The binder covers a surface of a bacterial chlorite dismutase family protein made up of two strand edges, one near each end of the chain, the sheet face between them and a neighbouring leucine-rich helical stretch. The starting design, a 65-residue minibinder, pairs its first and second strands with those edges and rests its third against the hydrophobic surface. All structures and effects on binding described here are computed estimates, and none has been tested by experiment.

Target sequence: MTMIGRTYSSGREPNLEEWLLNKPLQNALNPDFPWAIWYPLRRNPEFYRLEHRERGRILGEHAMLGRSYAADGHASDIRLACFGLDTNDNEFVIGLVGPDLYPLSRLIQDMRSTEQTTKYIESLGPFFIGKVRQRFATCF

Starting binder sequence: MRRRIRYLDVLIVNFGRRLTDDEVGEAIARRLESVPPDEPWVPVVFDLPDGPTLIVLMVVRESNN

Co-folded model of the target and the binder:
Amino acid sequence: MTMIGRTYSSGREPNLEEWLLNKPLQNALNPDFPWAIWYPLRRNPEFYRLEHRERGRILGEHAMLGRSYAADGHASDIRLACFGLDTNDNEFVIGLVGPDLYPLSRLIQDMRSTEQTTKYIESLGPFFIGKVRQRFATCF
Amino acid sequence: MRRRIRYLDVLIVNFGRRLTDDEVGEAIARRLESVPPDEPWVPVVFDLPDGPTLIVLMVVRESNN
């Protein structure tokens, strides 16, 4: 199974290169984060018909939960947009990385109770769970 | 003049089984054949002893907007 995605901006980030390149690379290559969970998702179309305020509120709830886990050092993310290139018609691919598997699993479970997940996720998964086996330096 | 923005294109491949070290090397080399030699890319390999190997290939790209 193959998934394809690209780092993306919501338009609110003050430093685009930090957000699109440096932070995702740092998260993927951080020696303190050997655990990873990778999964695709698709929102249902109803989400995109919501008013901007309502969409922002729903995304804010989800983001606050993720920020809490990140602030405690339990989880960081790599967020990729598929831009219609995913053959399974997924919209996003998420990589969650961290020092231990349990907090990553807990974060996923906690996110299932958010309004986005309960009302506006059409498909979630499959989940790929692993521990880093090898990291390569820069390849040409 | 134009602002250059760097980002990642990421290919994630689940092999459905655990690969040996030699198979990992061959899988990465095969995919490298389709990447221009001057584009930086970084592979990361994930698995567990009884689980499938996942290879995450991150390619550094540049946009002129």

Each design mutates the parent sequence, meaning the best binder so far, and is compared with it.

## Design 1

Glu39 to Gln with Asp47 to Pro ranks worse, and both are dropped. Binder Asp47 makes a backbone hydrogen bond with target Lys131 and a salt bridge with target Arg133. Proline loses both, and two backbone bonds elsewhere also disappear. Its lack of an amide hydrogen probably disrupts strand pairing, whereas position 39 has little contact to lose.

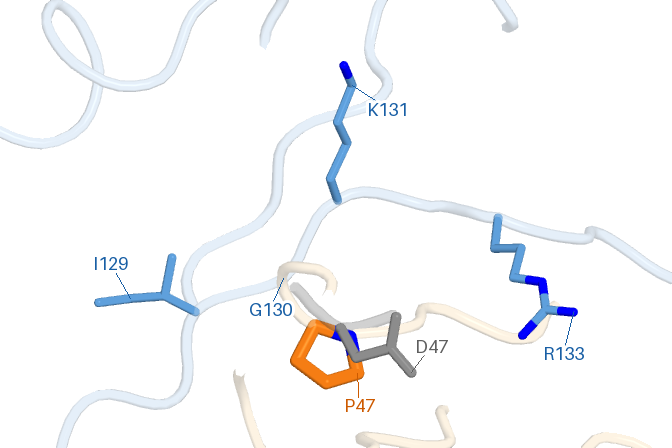
Asp47 to Pro near target Lys131 and Arg133, with the old side chain gray, the new one orange and target residues blue. In every panel, a dashed line is a polar contact in that particular model; some don't hold up in repeat predictions, and the text doesn't count them.

## Design 2

With Ile5 to Phe and Asp9 to Val, the modelled interface improves, and both join the parent sequence. Phe5 packs against target Leu16 and Leu20, which isoleucine only grazes. Position 9 trades a salt bridge with target Arg6 for packing against target Ile4. Added hydrophobic contact plausibly helps, though either mutation could be responsible.

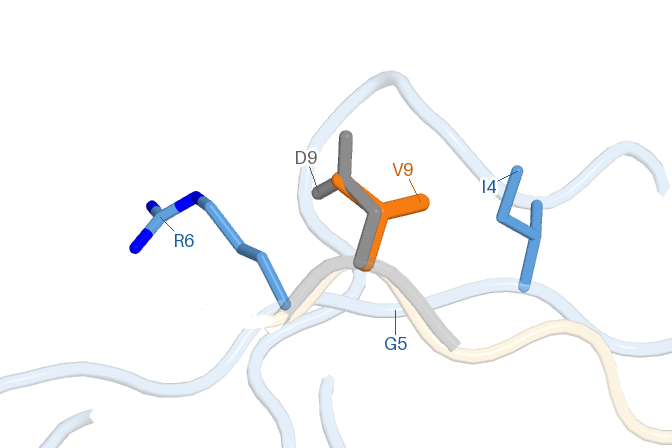
Asp9 to Val beside target Ile4, Gly5 and Arg6.

## Design 3

Tyr7 to Thr and Val45 to Tyr rank far worse and are discarded. Thr7 keeps contact with target Leu20 but loses target Arg6, and binder Phe5 leaves target Leu16. Tyr45 retains its backbone bonds, adding a hydrogen bond to target Gln134 and packing against target Phe136. The first strand's losses may outweigh these gains, but the contacts do not clearly explain so large a drop.

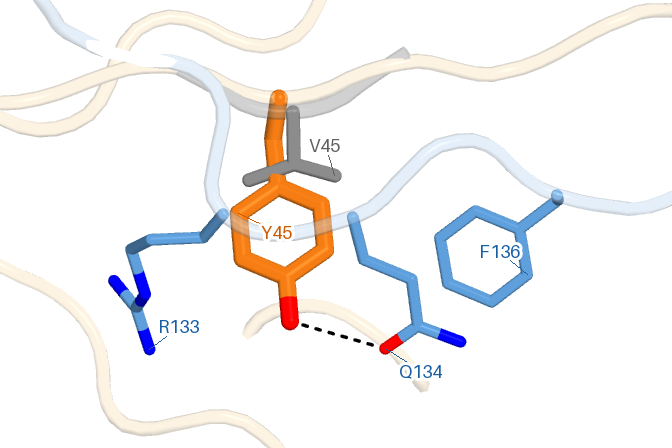
Val45 to Tyr beside target Arg133, Gln134 and Phe136.

## Design 4

After Phe5 to Ile and Leu8 to Pro, the modelled interface deteriorates sharply, so the parent sequence stands. Pro8 loses leucine's backbone bonds to target Thr7 and its packing against target Leu25, while Ile5 only skims target Leu16 and Leu20. A proline interrupting a paired strand is the likelier cause.

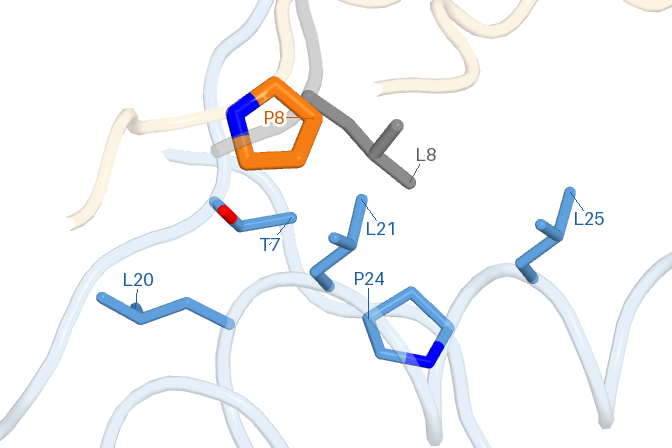
Leu8 to Pro near target Thr7, Leu21 and Leu25.

## Design 5

Val13 to Glu with Pro49 to Ile ranks better and becomes the parent sequence. Pro49, in a binder loop, has no consistent target contact. Ile49 packs against target Trp35 and Ile129 and forms a backbone bond with the latter, while binder Leu48 shifts from target Trp35 to Phe128 and Ile129. Extended strand pairing probably explains the gain, since position 13 remains marginal.

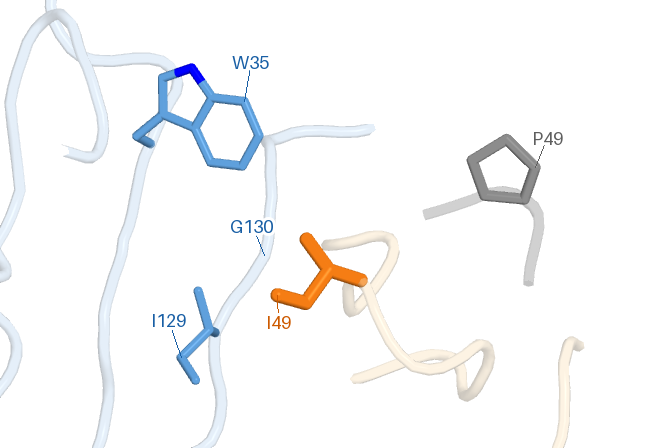
Pro49 to Ile near target Trp35 and Ile129, with the old binder overlaid on the new pose.

## Design 6

Asp47 to Glu and Val60 to Ile leave the ranking about level, and neither is kept. Glu47 retains the backbone bond with target Lys131 but loses the salt bridge with target Arg133, suggesting that the backbone matters more here. Binder Thr53 gains a hydrogen bond to that arginine, which may compensate. Either residue at position 60 contacts target Leu21.

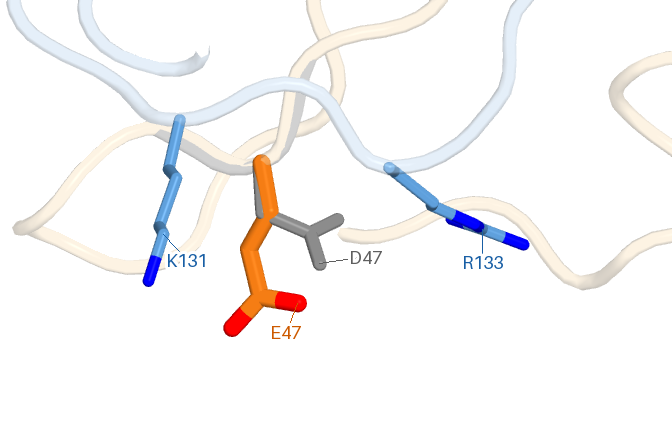
Asp47 to Glu beside target Lys131 and Arg133.

## Design 7

Ile12 to Leu with Leu19 to Met ranks about the same, leaving the parent sequence in place. Leu12 preserves the backbone bond with target Met3 and the packing against target Met3 and Trp38, and also reaches target Val93. Position 19 bonds to target Arg133 through its backbone, which methionine supplies equally well.

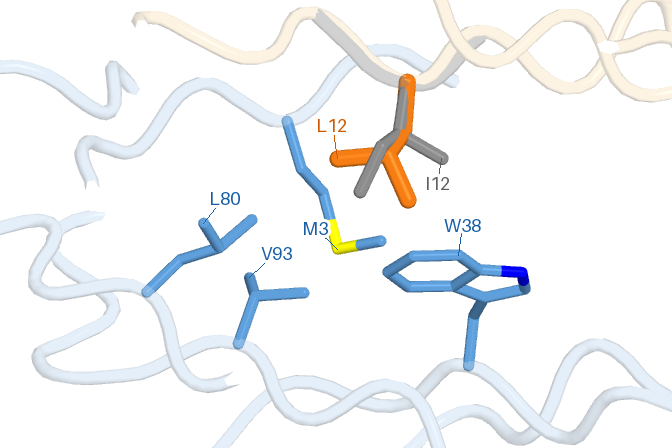
Ile12 to Leu among target Met3, Trp38, Leu80 and Val93.

## Design 8

With Asp21 to Tyr and Trp41 to Phe, the modelled interface holds steady, and neither carries forward. Tyr21 gives up a salt bridge with target Arg133. Phe41 still packs against target Cys139, adding a backbone bond there and contact with target Phe140. The gains and the loss may cancel, or each may matter little.

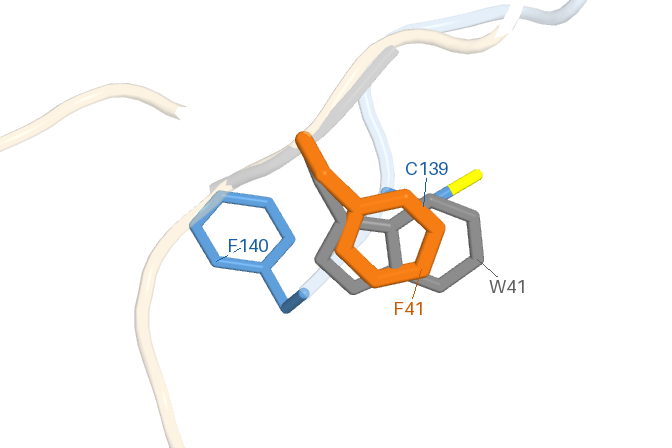
Trp41 to Phe beside target Cys139 and Phe140.

## Design 9

Leu8 to Phe and Asp47 to Glu rank alongside the parent sequence, which stays. Phe8 keeps leucine's backbone bonds and packing and extends to target Phe140, although binder Val60 loses target Leu21. Glu47 again keeps its backbone bond without the salt bridge. Position 8 appears to have room for a nonpolar ring.

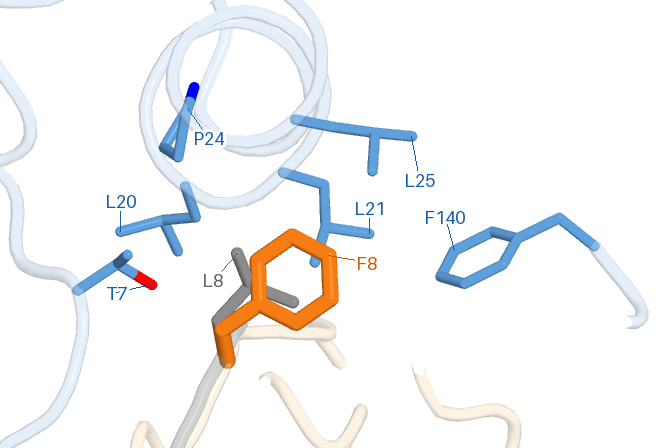
Leu8 to Phe among target Thr7, Leu21, Leu25 and Phe140.

## Design 10

Leu11 to Ile and Phe46 to Leu make little difference to the ranking and are set aside. Ile11 turns a glancing contact with target Ile4 into packing. Leu46 still meets target Ala36, Lys131 and Val132 but exchanges Trp38 for Gly130, so an aromatic ring seems optional here.

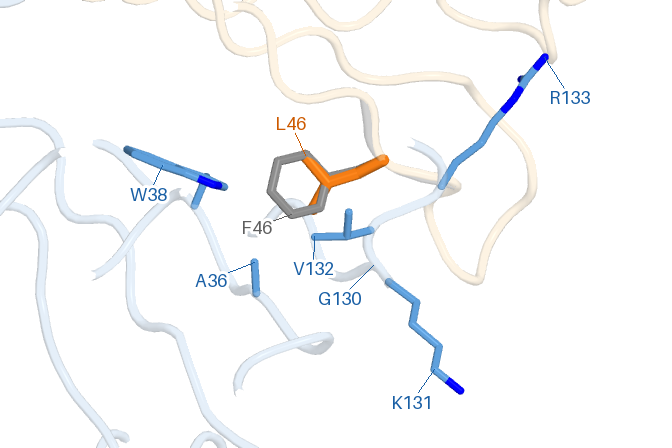
Phe46 to Leu near target Ala36, Trp38, Gly130 and Val132.

## Design 11

Combining Asp21 to Glu with Pro40 to Val gives a similar rank, and the parent sequence is retained. Glu21 loses the salt bridge with target Arg133 despite keeping the charge, while binder Thr53 bonds to that arginine. Val40 rests against target Phe140, which proline only brushes, without a net predicted benefit.

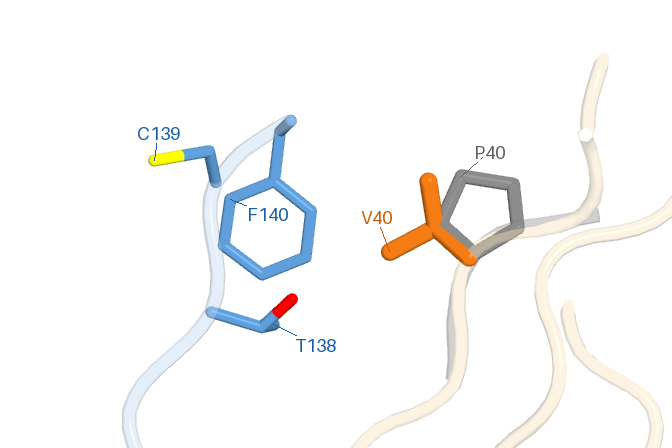
Pro40 to Val near target Thr138, Cys139 and Phe140.

## Design 12

Asn14 to Ser and Ile28 to Leu leave the modelled interface about as good as before and are not adopted. Ser14 preserves the backbone bond with target Met1 and contact with target Phe128. Leu28, in the binder's helix, covers target Phe136 as isoleucine does.

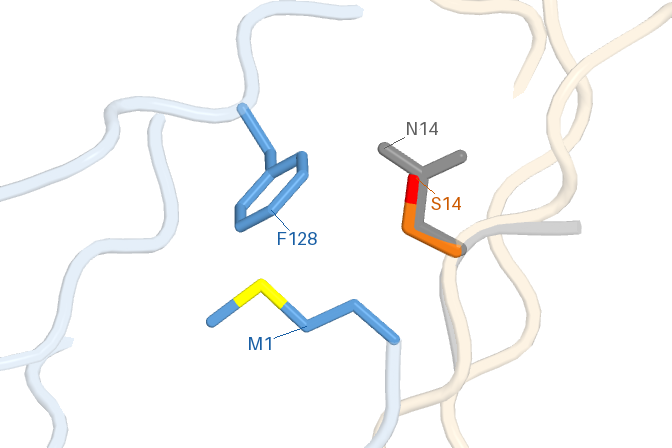
Asn14 to Ser beside target Met1 and Phe128.

## Design 13

With Val56 to Ala and Met58 to Lys, the modelled interface deteriorates, and both are rejected. Ala56 scarcely reaches target Trp38, against which valine packs. Lys58 keeps target Ala28 but loses target Leu25. Shrinking one third-strand side chain and charging another probably both suit this hydrophobic surface poorly, though their effects cannot be separated.

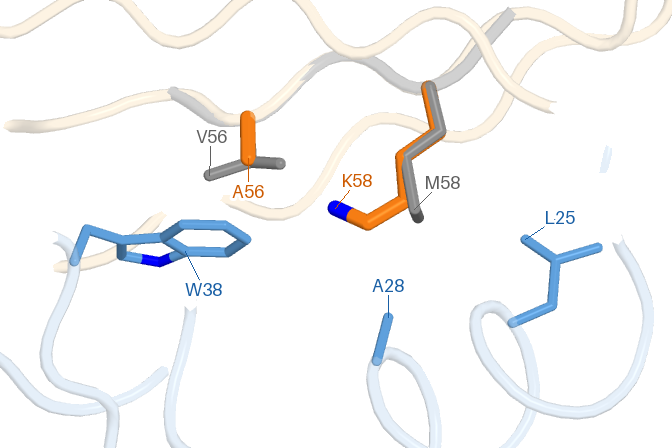
Val56 to Ala and Met58 to Lys near target Leu25, Ala28 and Trp38.

## Design 14

Glu13 to Ile with Ile49 to Val ranks roughly level, so the parent sequence remains. Val49 keeps the packing against target Trp35 and Ile129 and the backbone bond, suggesting that a smaller branched side chain suffices. Position 13 only grazes target Met1 and Thr2, whether charged or nonpolar.

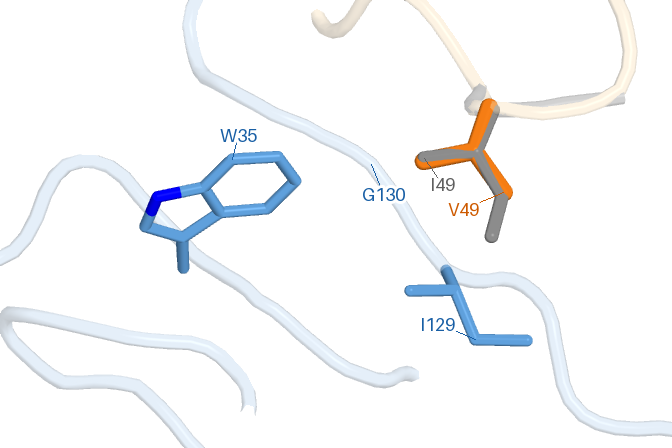
Ile49 to Val beside target Trp35, Ile129 and Gly130.

## Design 15

Phe5 to Trp and Val60 to Ile bring no appreciable change in rank and are not kept. Trp5 covers target Leu16 and Leu20 as phenylalanine does, and Ile60 stays on target Leu21. The extra bulk finds no new partners.

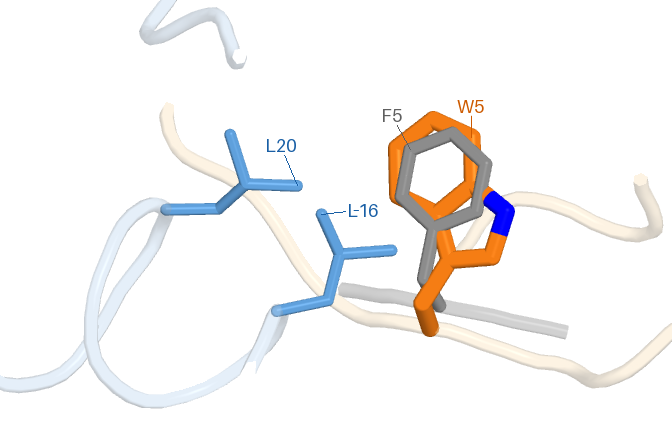
Phe5 to Trp beside target Leu16 and Leu20.

## Design 16

Phe5 to Ile with Ile49 to Val ranks about the same, and the parent sequence stands. Ile5 packs against target Leu16 but no longer Leu20, while Val49 preserves its contacts. A ring at position 5 therefore seems dispensable in this background, which cautions against crediting it alone for design 2.

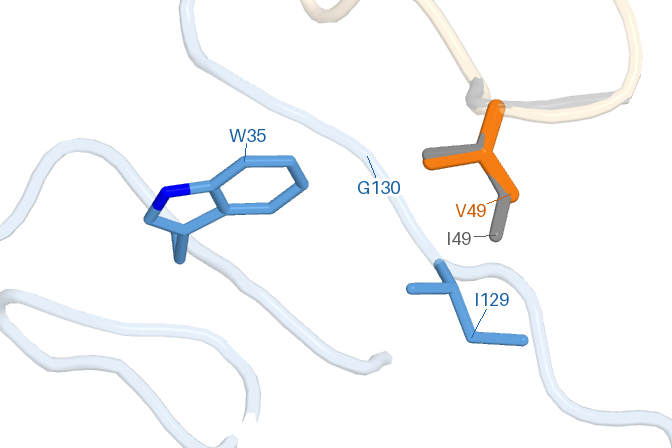
Ile49 to Val near target Trp35 and Ile129.

## Design 17

Leu8 to Tyr and Ile12 to Thr rank far worse and are discarded. Position 8 switches its backbone pairing from target Thr7 to Gly5, and position 12 from target Met3 to Met1, suggesting that the strand slips by two residues. Thr12 loses packing against target Met3 and Trp38, and binder Arg6 loses its salt bridge with target Glu17. Since phenylalanine fits at position 8, added polarity at one or both sites is a likelier cause than ring size.

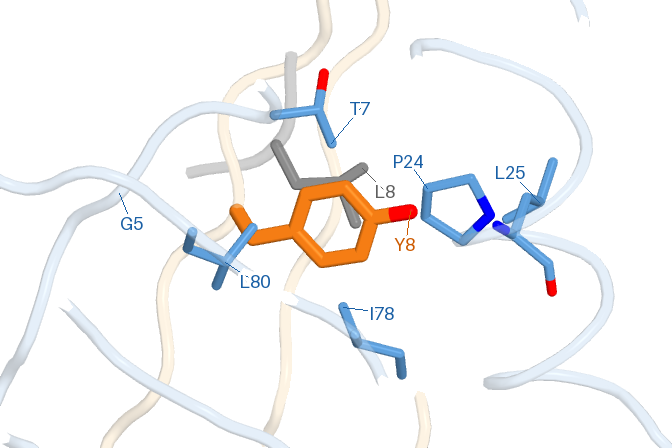
Leu8 to Tyr near target Gly5, Thr7, Leu25, Ile78 and Leu80, with the old binder overlaid on the new pose.

## The final design

Design 5 is the overall best. It carries Ile5 to Phe, Asp9 to Val, Val13 to Glu and Pro49 to Ile, ranks better than the start and has a confidently predicted interface.

Final binder sequence: MRRRFRYLVVLIENFGRRLTDDEVGEAIARRLESVPPDEPWVPVVFDLIDGPTLIVLMVVRESNN

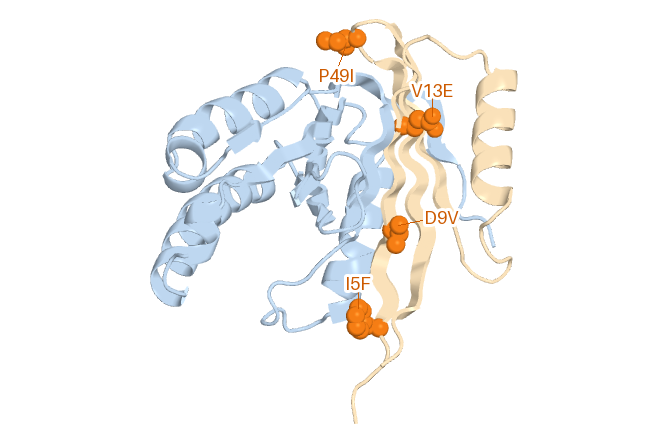
The final complex, with the target pale blue, the binder pale orange and side chains that differ from the start as orange spheres.

## What this target wants from a binder

The predictions favor unbroken backbone pairing along both edges. Binder positions 8, 10, 12 and 14 pair with target Thr7, Gly5, Met3 and Met1, while binder positions 43, 45, 47 and 49 follow the target from Phe136 to Ile129.

They also favor nonpolar side chains around those bonds: Leu or Phe at binder position 8, Ile or Leu at 12, Phe or Leu at 46, and Ile or Val at 49. Binder position 5 accepts Phe, Trp or Ile against the target's helical leucines. Binder Val56 and Met58, covering target Trp38 and Leu25, are worth preserving, as are binder Tyr7 and Val45, although each pair is only changed together. Individual salt bridges to target Arg133 appear replaceable, and binder position 13 is permissive.

The models argue against proline at binder positions 8, 47 and 49, polar replacements at 8 and 12 together, and a smaller, charged third-strand face. Extra bulk where hydrophobic contact already exists generally brings no predicted gain in binding.